Reading the interface of a minibinder for a Vibrionaceae outer membrane barrel

The binder covers a patch of beta strands and adjoining loops on an outer membrane protein beta-barrel domain-containing protein from Vibrionaceae. The patch runs from an exposed phenylalanine, past loops rich in proline and tyrosine, to a polar end with charged side chains.

Target sequence: MRVSKMKKLHLVLAIATLFSANTFANNIHLSPEVKIGPYGGFGIQAGVTDALGFDAAYLSYGRTVYSSSTYDETIDSYRFGVQHMFGASQIHGLQLEVGFADYDGKKTSKSETTKERALGSSIGASYVFQATDQLGLRAGVDLNYFPMSDTYIPYDLATNFNLGMTFTF

Starting binder, 86 residues: SALKEYLEEAKKILIPIFEEMISYAENTDMVIPKAFLDSMKYVLKKLKEDLSLEEDIFIVATGYALTLVYNNYYYYNKREKEDAEN

The two are predicted to dock like this:
């Protein structure tokens, strides 16, 4: 079920806050992003702070879409990631993610429609600027690799530039 | 340091590449967002500046990321043109 408007968002935030206070003491990592490229879309990271020897460990989901008169293409990505913050100041950091991407493409031309579906590798890297104790800003890139014969992608990498924010509670 | 030397060499490589990519995008009917192209121009400006080590890392890394995404825009534009001609 999708979270609608302000009422549903308010409820989700209230539950997350209560959960953090009781279980993690503001140890939740939540980070939405926009994905920019020929494939445009969004992503979300959700996880915990101070885990596995990193400043955060999380799962990441992203979806990007390309649509034209000929092509209808979707890439879903599923990654595990970690965040490390450098130095005593903890202002600068790096995220690294690895996982999989699922490509689903449809090509419609003249007299026929064909489809391609492929599973590929996905990695991501982002720089993090921690503006406050609870808010970071991030910019990064996704790299999705698929065998070219299994997709309509006209290059061996499908990439996005990412801009996002990290929230810690 | 070896990292600073690497970054200086990377900037020397990236500058002409960015100049060519921007010129091509402006001189053709390439479908690419203006904001993305403006970001490329900003990065090109910063690549030509003498920056701190931390700034050089960020600008060079951003330059690589924008190059990867630009290549995707380029090949998708080419794919659409070729399919339209068929």

The binder meets this surface mainly with its third helix, where all substitutions lie unless noted. Structures and outcomes alike come from computer prediction, with no assay behind them. Each mutant is made from, and compared with, the best design so far, called the incumbent.

The first mutant is V69M/Y75I. Binder V69 rests against target N160 and F161, and binder Y75 against the target's loop residues P154 and Y155. The pair is predicted to be harmful. The binder shifts, with M69 keeping only target F161 and I75 trading target Y155 for P38. Lost aromatic packing may matter, though either substitution could be responsible.

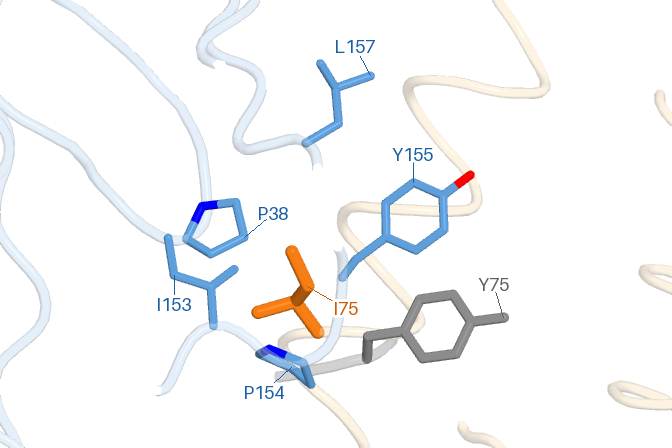
Y75I near target P38, P154 and Y155, with the old side chain gray, the new one orange and target residues blue. Here and below, any dashes link polar atoms that lie close in one sampled model; some don't hold up in repeat predictions, and the text doesn't count them.

In F36S/R79P, binder F36 in the second helix has no steady target contact. Binder R79 lies against target Y71 and P154, forms a salt bridge with target E73 and hydrogen bonds to the target's Y152 backbone. This mutant is predicted to be very harmful. No reliable pose emerges. Proline cannot make arginine's polar contacts and tends to break helices, so it is the likelier cause.

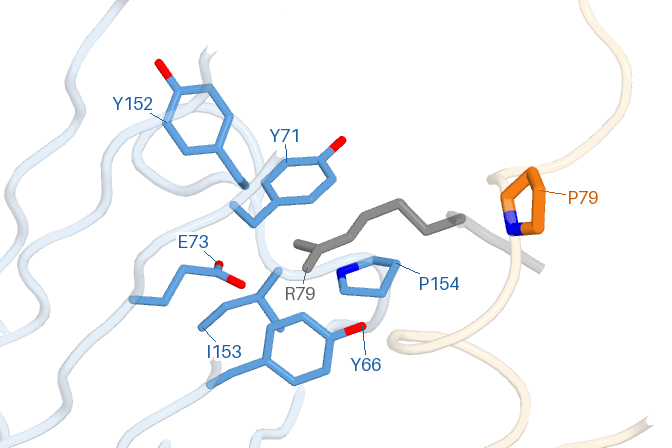
R79P laid onto the earlier pose, near target Y71, E73, Y152 and P154.

E80S/D83A replaces two binder acids: E80 hydrogen bonds to target Y66 and S68, while D83 bonds to and leans on target Y71. Together the substitutions are predicted to be strongly harmful. The binder cannot be placed with confidence, perhaps because the shorter side chains no longer secure the helix end.

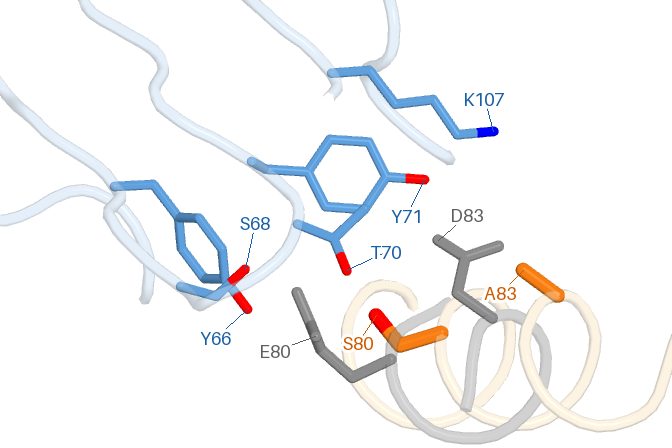
E80S/D83A laid onto the earlier pose, near target Y66, S68, Y71 and K107.

Next comes V69N/Y76I. Binder V69 touches target N160 and F161, and binder Y76 sits among target P38, Y39, Y66 and P154, hydrogen bonding to Y39. Predicted to be very helpful, this mutant becomes the incumbent. In a shifted pose, N69 hydrogen bonds to target T159 and touches F161, while I76 keeps the tyrosine's packing partners without its hydrogen bond. Binder L66 now reaches target F161, and binder N72 reaches target Y155. A compact hydrophobic residue may let the helix settle better between the loops, but the credit belongs to the pair.

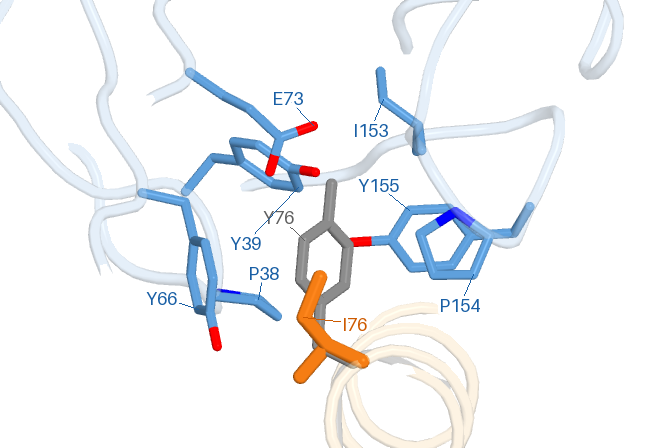
Y76I among target P38, Y39, Y66 and P154.

L68A/R79M changes binder L68, which rests on target T159, and R79, which now adds a hydrogen bond to target Y39 to its earlier contacts. The change is predicted to be very harmful. The binder moves: A68 meets target V141, M79 only grazes target Y66, and binder N72 loses target Y155 and its bonds to T159. Methionine has length but no charge, so losing arginine's polar network is a plausible cause.

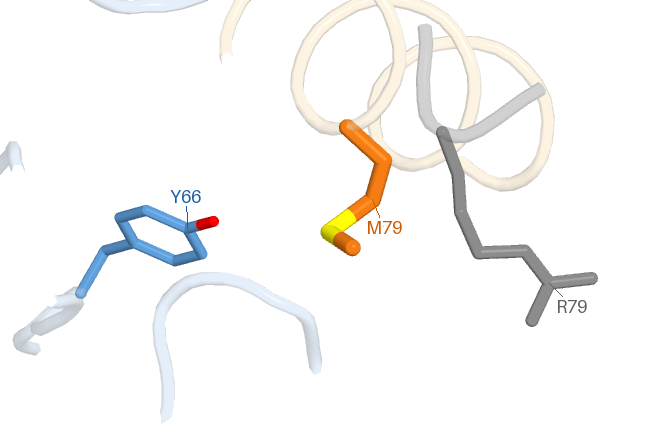
R79M near target Y66, with the old binder laid onto the new pose.

In L66V/I76L, binder L66 starts against target F161, and I76 within the target's cluster of prolines and tyrosines. These substitutions are predicted to be harmless, and with no gain the incumbent stays. V66 still touches target F161, and L76 keeps the cluster while adding target Y155. Both sites seem to accept modest changes in aliphatic shape.

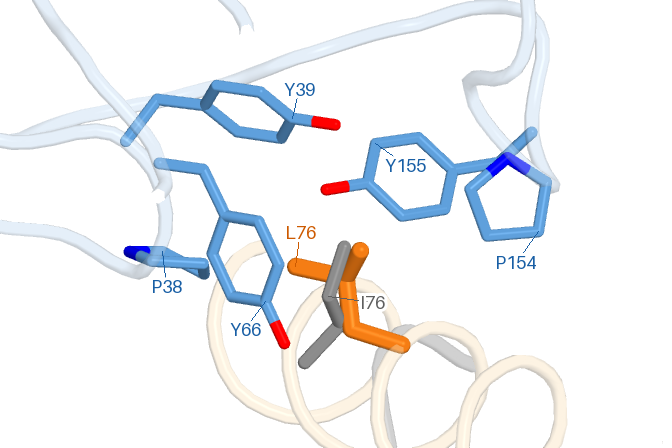
I76L among target P38, Y39, Y66, P154 and Y155.

N69T/I76Y replaces the binder asparagine bonded to target T159 and the isoleucine in that same cluster. The combination is predicted to be harmful. T69 only brushes its target neighbors, including T159 and F161. Y76 regains the hydrogen bond to target Y39, but binder N72 loses target Y155. The restored bond apparently fails to offset a poorer fit, although positions 69 and 76 again change together.

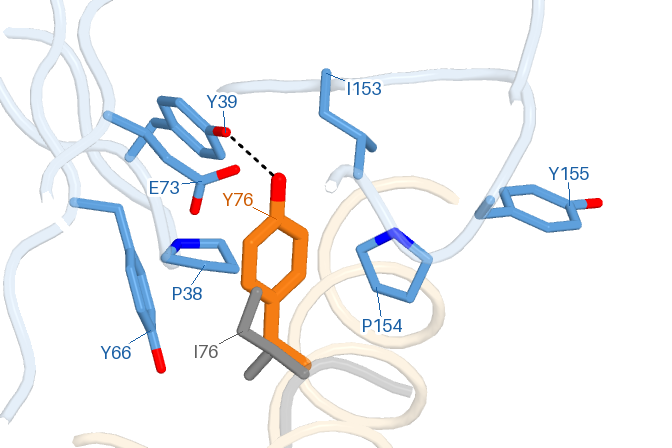
I76Y among target P38, Y39, Y66 and P154.

N72G/Y73F alters the middle of the interface. Binder N72 touches target P38 and Y155 and hydrogen bonds to the target's L157 and T159 backbones and T159 side chain. Binder Y73 covers target G37 and P38. The mutant is predicted to be harmless, leaving the incumbent in place. F73 preserves the ring's packing, but G72 makes only faint contact, and binder I76 loses target P38. The contacts do not explain why these losses cost so little.

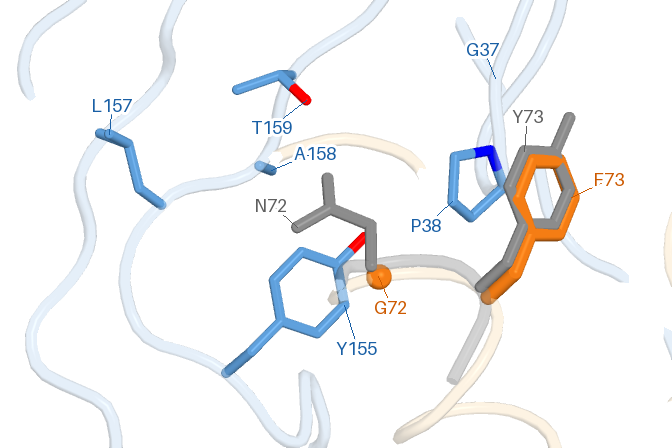
N72G/Y73F near target G37, P38, Y155, L157 and T159.

With E80K/N86L, binder E80 begins bonded to target Y66 and S68 and packed against target Y66 and Y71, while N86, in the binder's terminal loop, grazes target K110. This pair is also predicted to be harmless and is not carried forward. K80 skims target Y66, and L86 remains marginal. The glutamate's charge and hydrogen bonds therefore appear dispensable here.

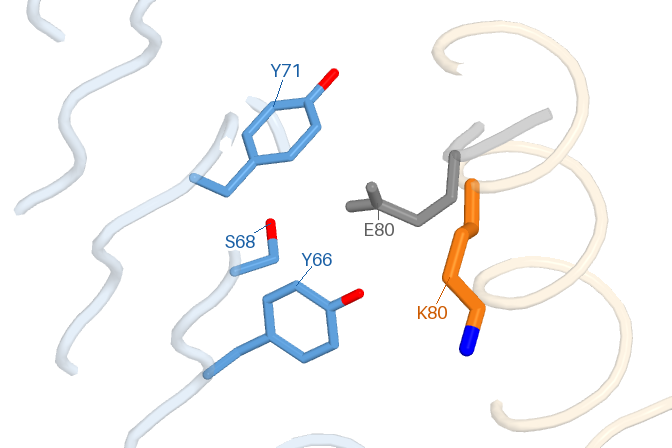
E80K near target Y66, S68 and Y71.

R79E/E80S changes that glutamate along with the binder arginine paired with target E73. It is predicted to be severely harmful, and no dependable pose results. Since position 80 has tolerated losing its acid, the likelier problem is a negative charge at 79 facing the target's own glutamate.

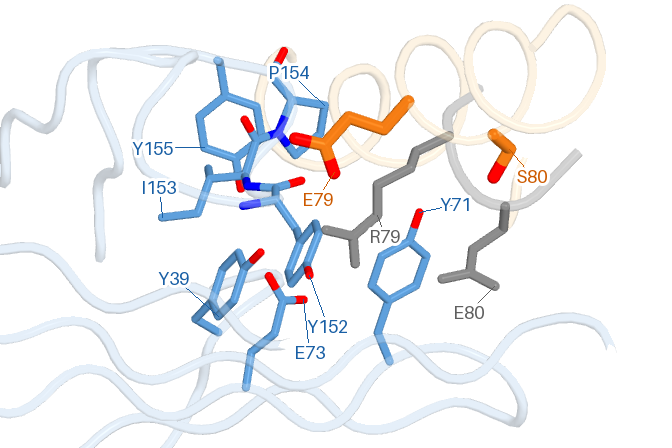
R79E/E80S laid onto the earlier pose, near target Y39, Y71, E73 and Y152.

F36M/L66F involves two binder residues, on the second and third helices, that both touch target F161 in the incumbent. The pair is predicted to be helpful and becomes the new incumbent. F66 lies against target F161, while M36 scarcely reaches it. Contact between aromatic rings may suit this exposed site, with flexible methionine making room, but neither substitution is tested alone.

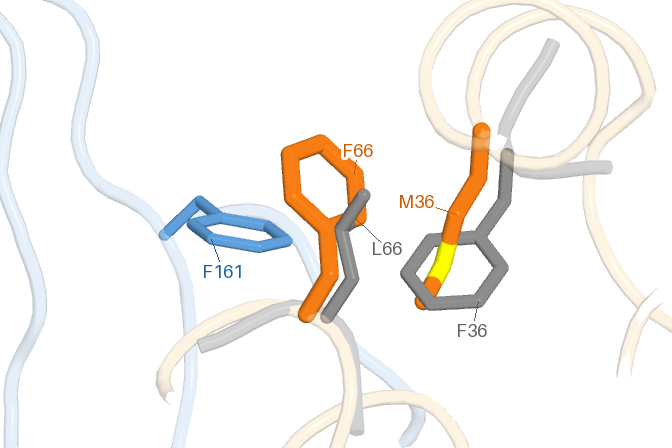
F36M/L66F beside target F161.

M36E/E80A replaces that lightly engaged methionine and the binder glutamate bonded to target Y66 and S68. The result is predicted to be very harmful. The binder adopts a different pose in which neither new residue holds a steady contact. A charge near the hydrophobic packing around target F161 may be unfavorable, though alanine at 80 could contribute.

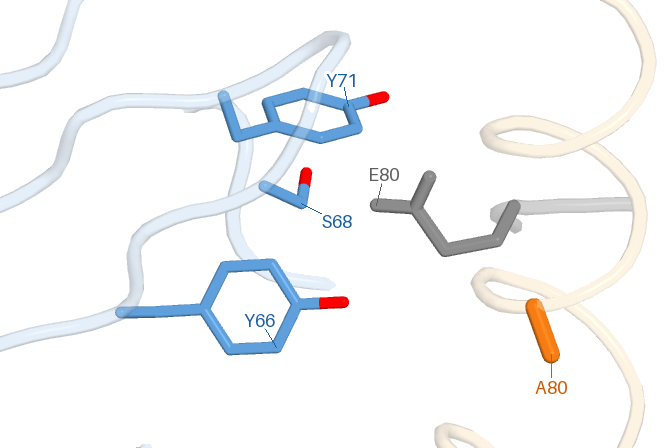
E80A near target Y66, S68 and Y71.

In L68T/N69W, binder L68 rests on target T159, and N69 at this stage simply contacts target F161. These substitutions are predicted to be strongly harmful. As the pose shifts, T68 meets target V141, T159, N160 and F161, while W69 hardly touches F161. New contacts appear far away, but binder F66, N72 and Y73 lose target F161, Y155 and G37, respectively. Tryptophan's bulk may push the helix out of its seat.

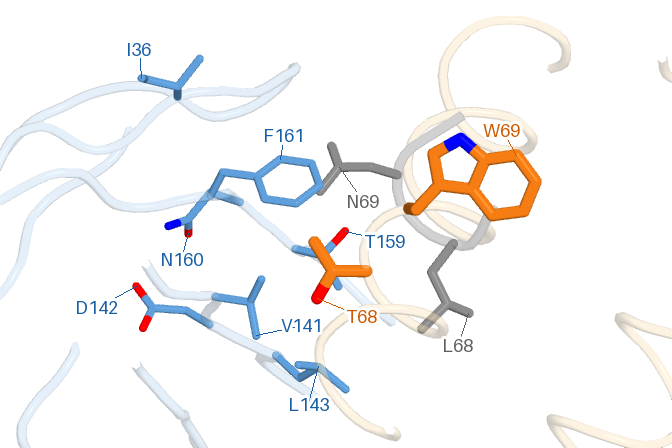
L68T/N69W near target V141, T159, N160 and F161.

I76L/R79W changes the binder isoleucine in the target's proline and tyrosine cluster and the arginine linking target Y71, E73, Y152 and P154. The mutant is predicted to be very harmful. L76 keeps its partners in a shifted pose, but W79 retains only target P154, and binder N72 loses target Y155. Leucine was tolerated earlier, which points toward the missing arginine.

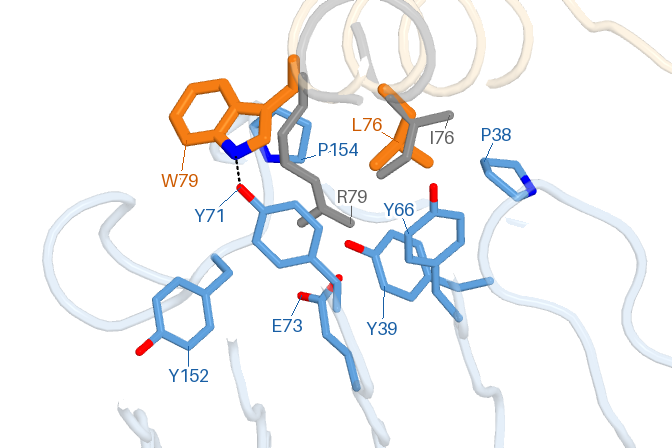
I76L/R79W near target P38, Y39, Y71, E73 and P154.

N72I/E80L puts hydrophobic residues in place of binder N72, bonded to target L157 and T159, and E80, bonded to target Y66 and S68. This is predicted to be highly harmful. The binder sits differently, with neither new residue in steady contact. Glycine and lysine were tolerated at these positions, so lost hydrogen bonds alone seem insufficient, and branched isoleucine may instead crowd the target's backbone.

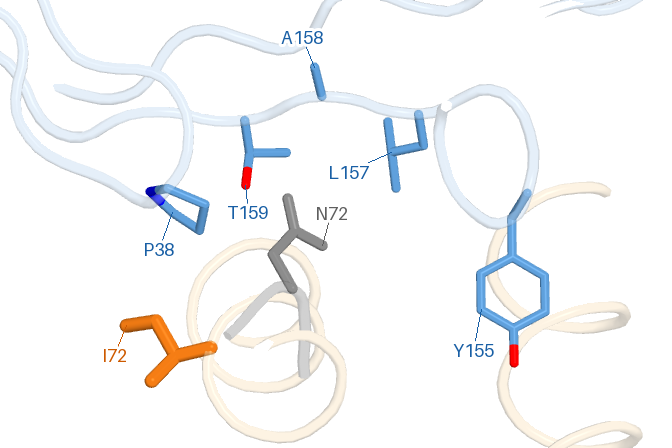
N72I near target P38, Y155, L157 and T159.

The best design carries F36M/L66F/V69N/Y76I, a set predicted to be very helpful relative to the start, and its interface is modelled with confidence.

Final binder: SALKEYLEEAKKILIPIFEEMISYAENTDMVIPKAMLDSMKYVLKKLKEDLSLEEDIFIVATGYAFTLNYNNYYYINKREKEDAEN

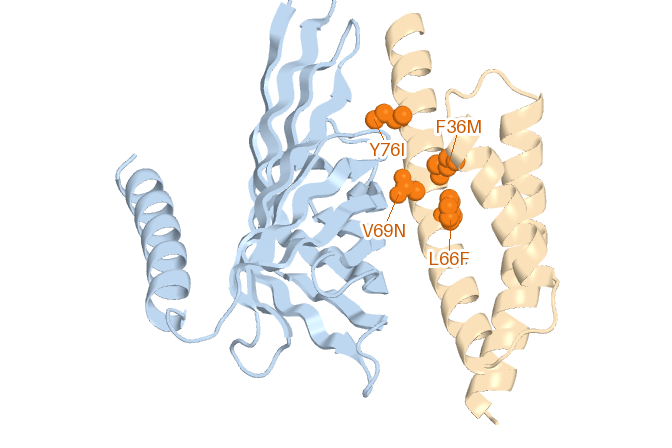
The final complex, with the target pale blue, the binder pale orange and side chains that differ from the start as orange spheres.

Against this target, the predictions favor a helix with hydrophobic packing along its face and a charged anchor near its end. On the binder, that means phenylalanine at 66 with methionine at 36 beside target F161, leucine at 68, asparagine at 69, aromatic rings at 73 and 75, and isoleucine or leucine at 76. Arginine at 79, facing target E73, appears central, since every mutant replacing it fares much worse, though each carries a second substitution. Binder D83, which ends up bonded to target Y71 and salt bridged to target K107, is also worth keeping.

Binder positions 72, 80 and 86 allow some change. The predictions disfavor combinations that put an acid at 36, a bulky residue at 69 or isoleucine at 72, or that shorten the side chains at 68 or 80.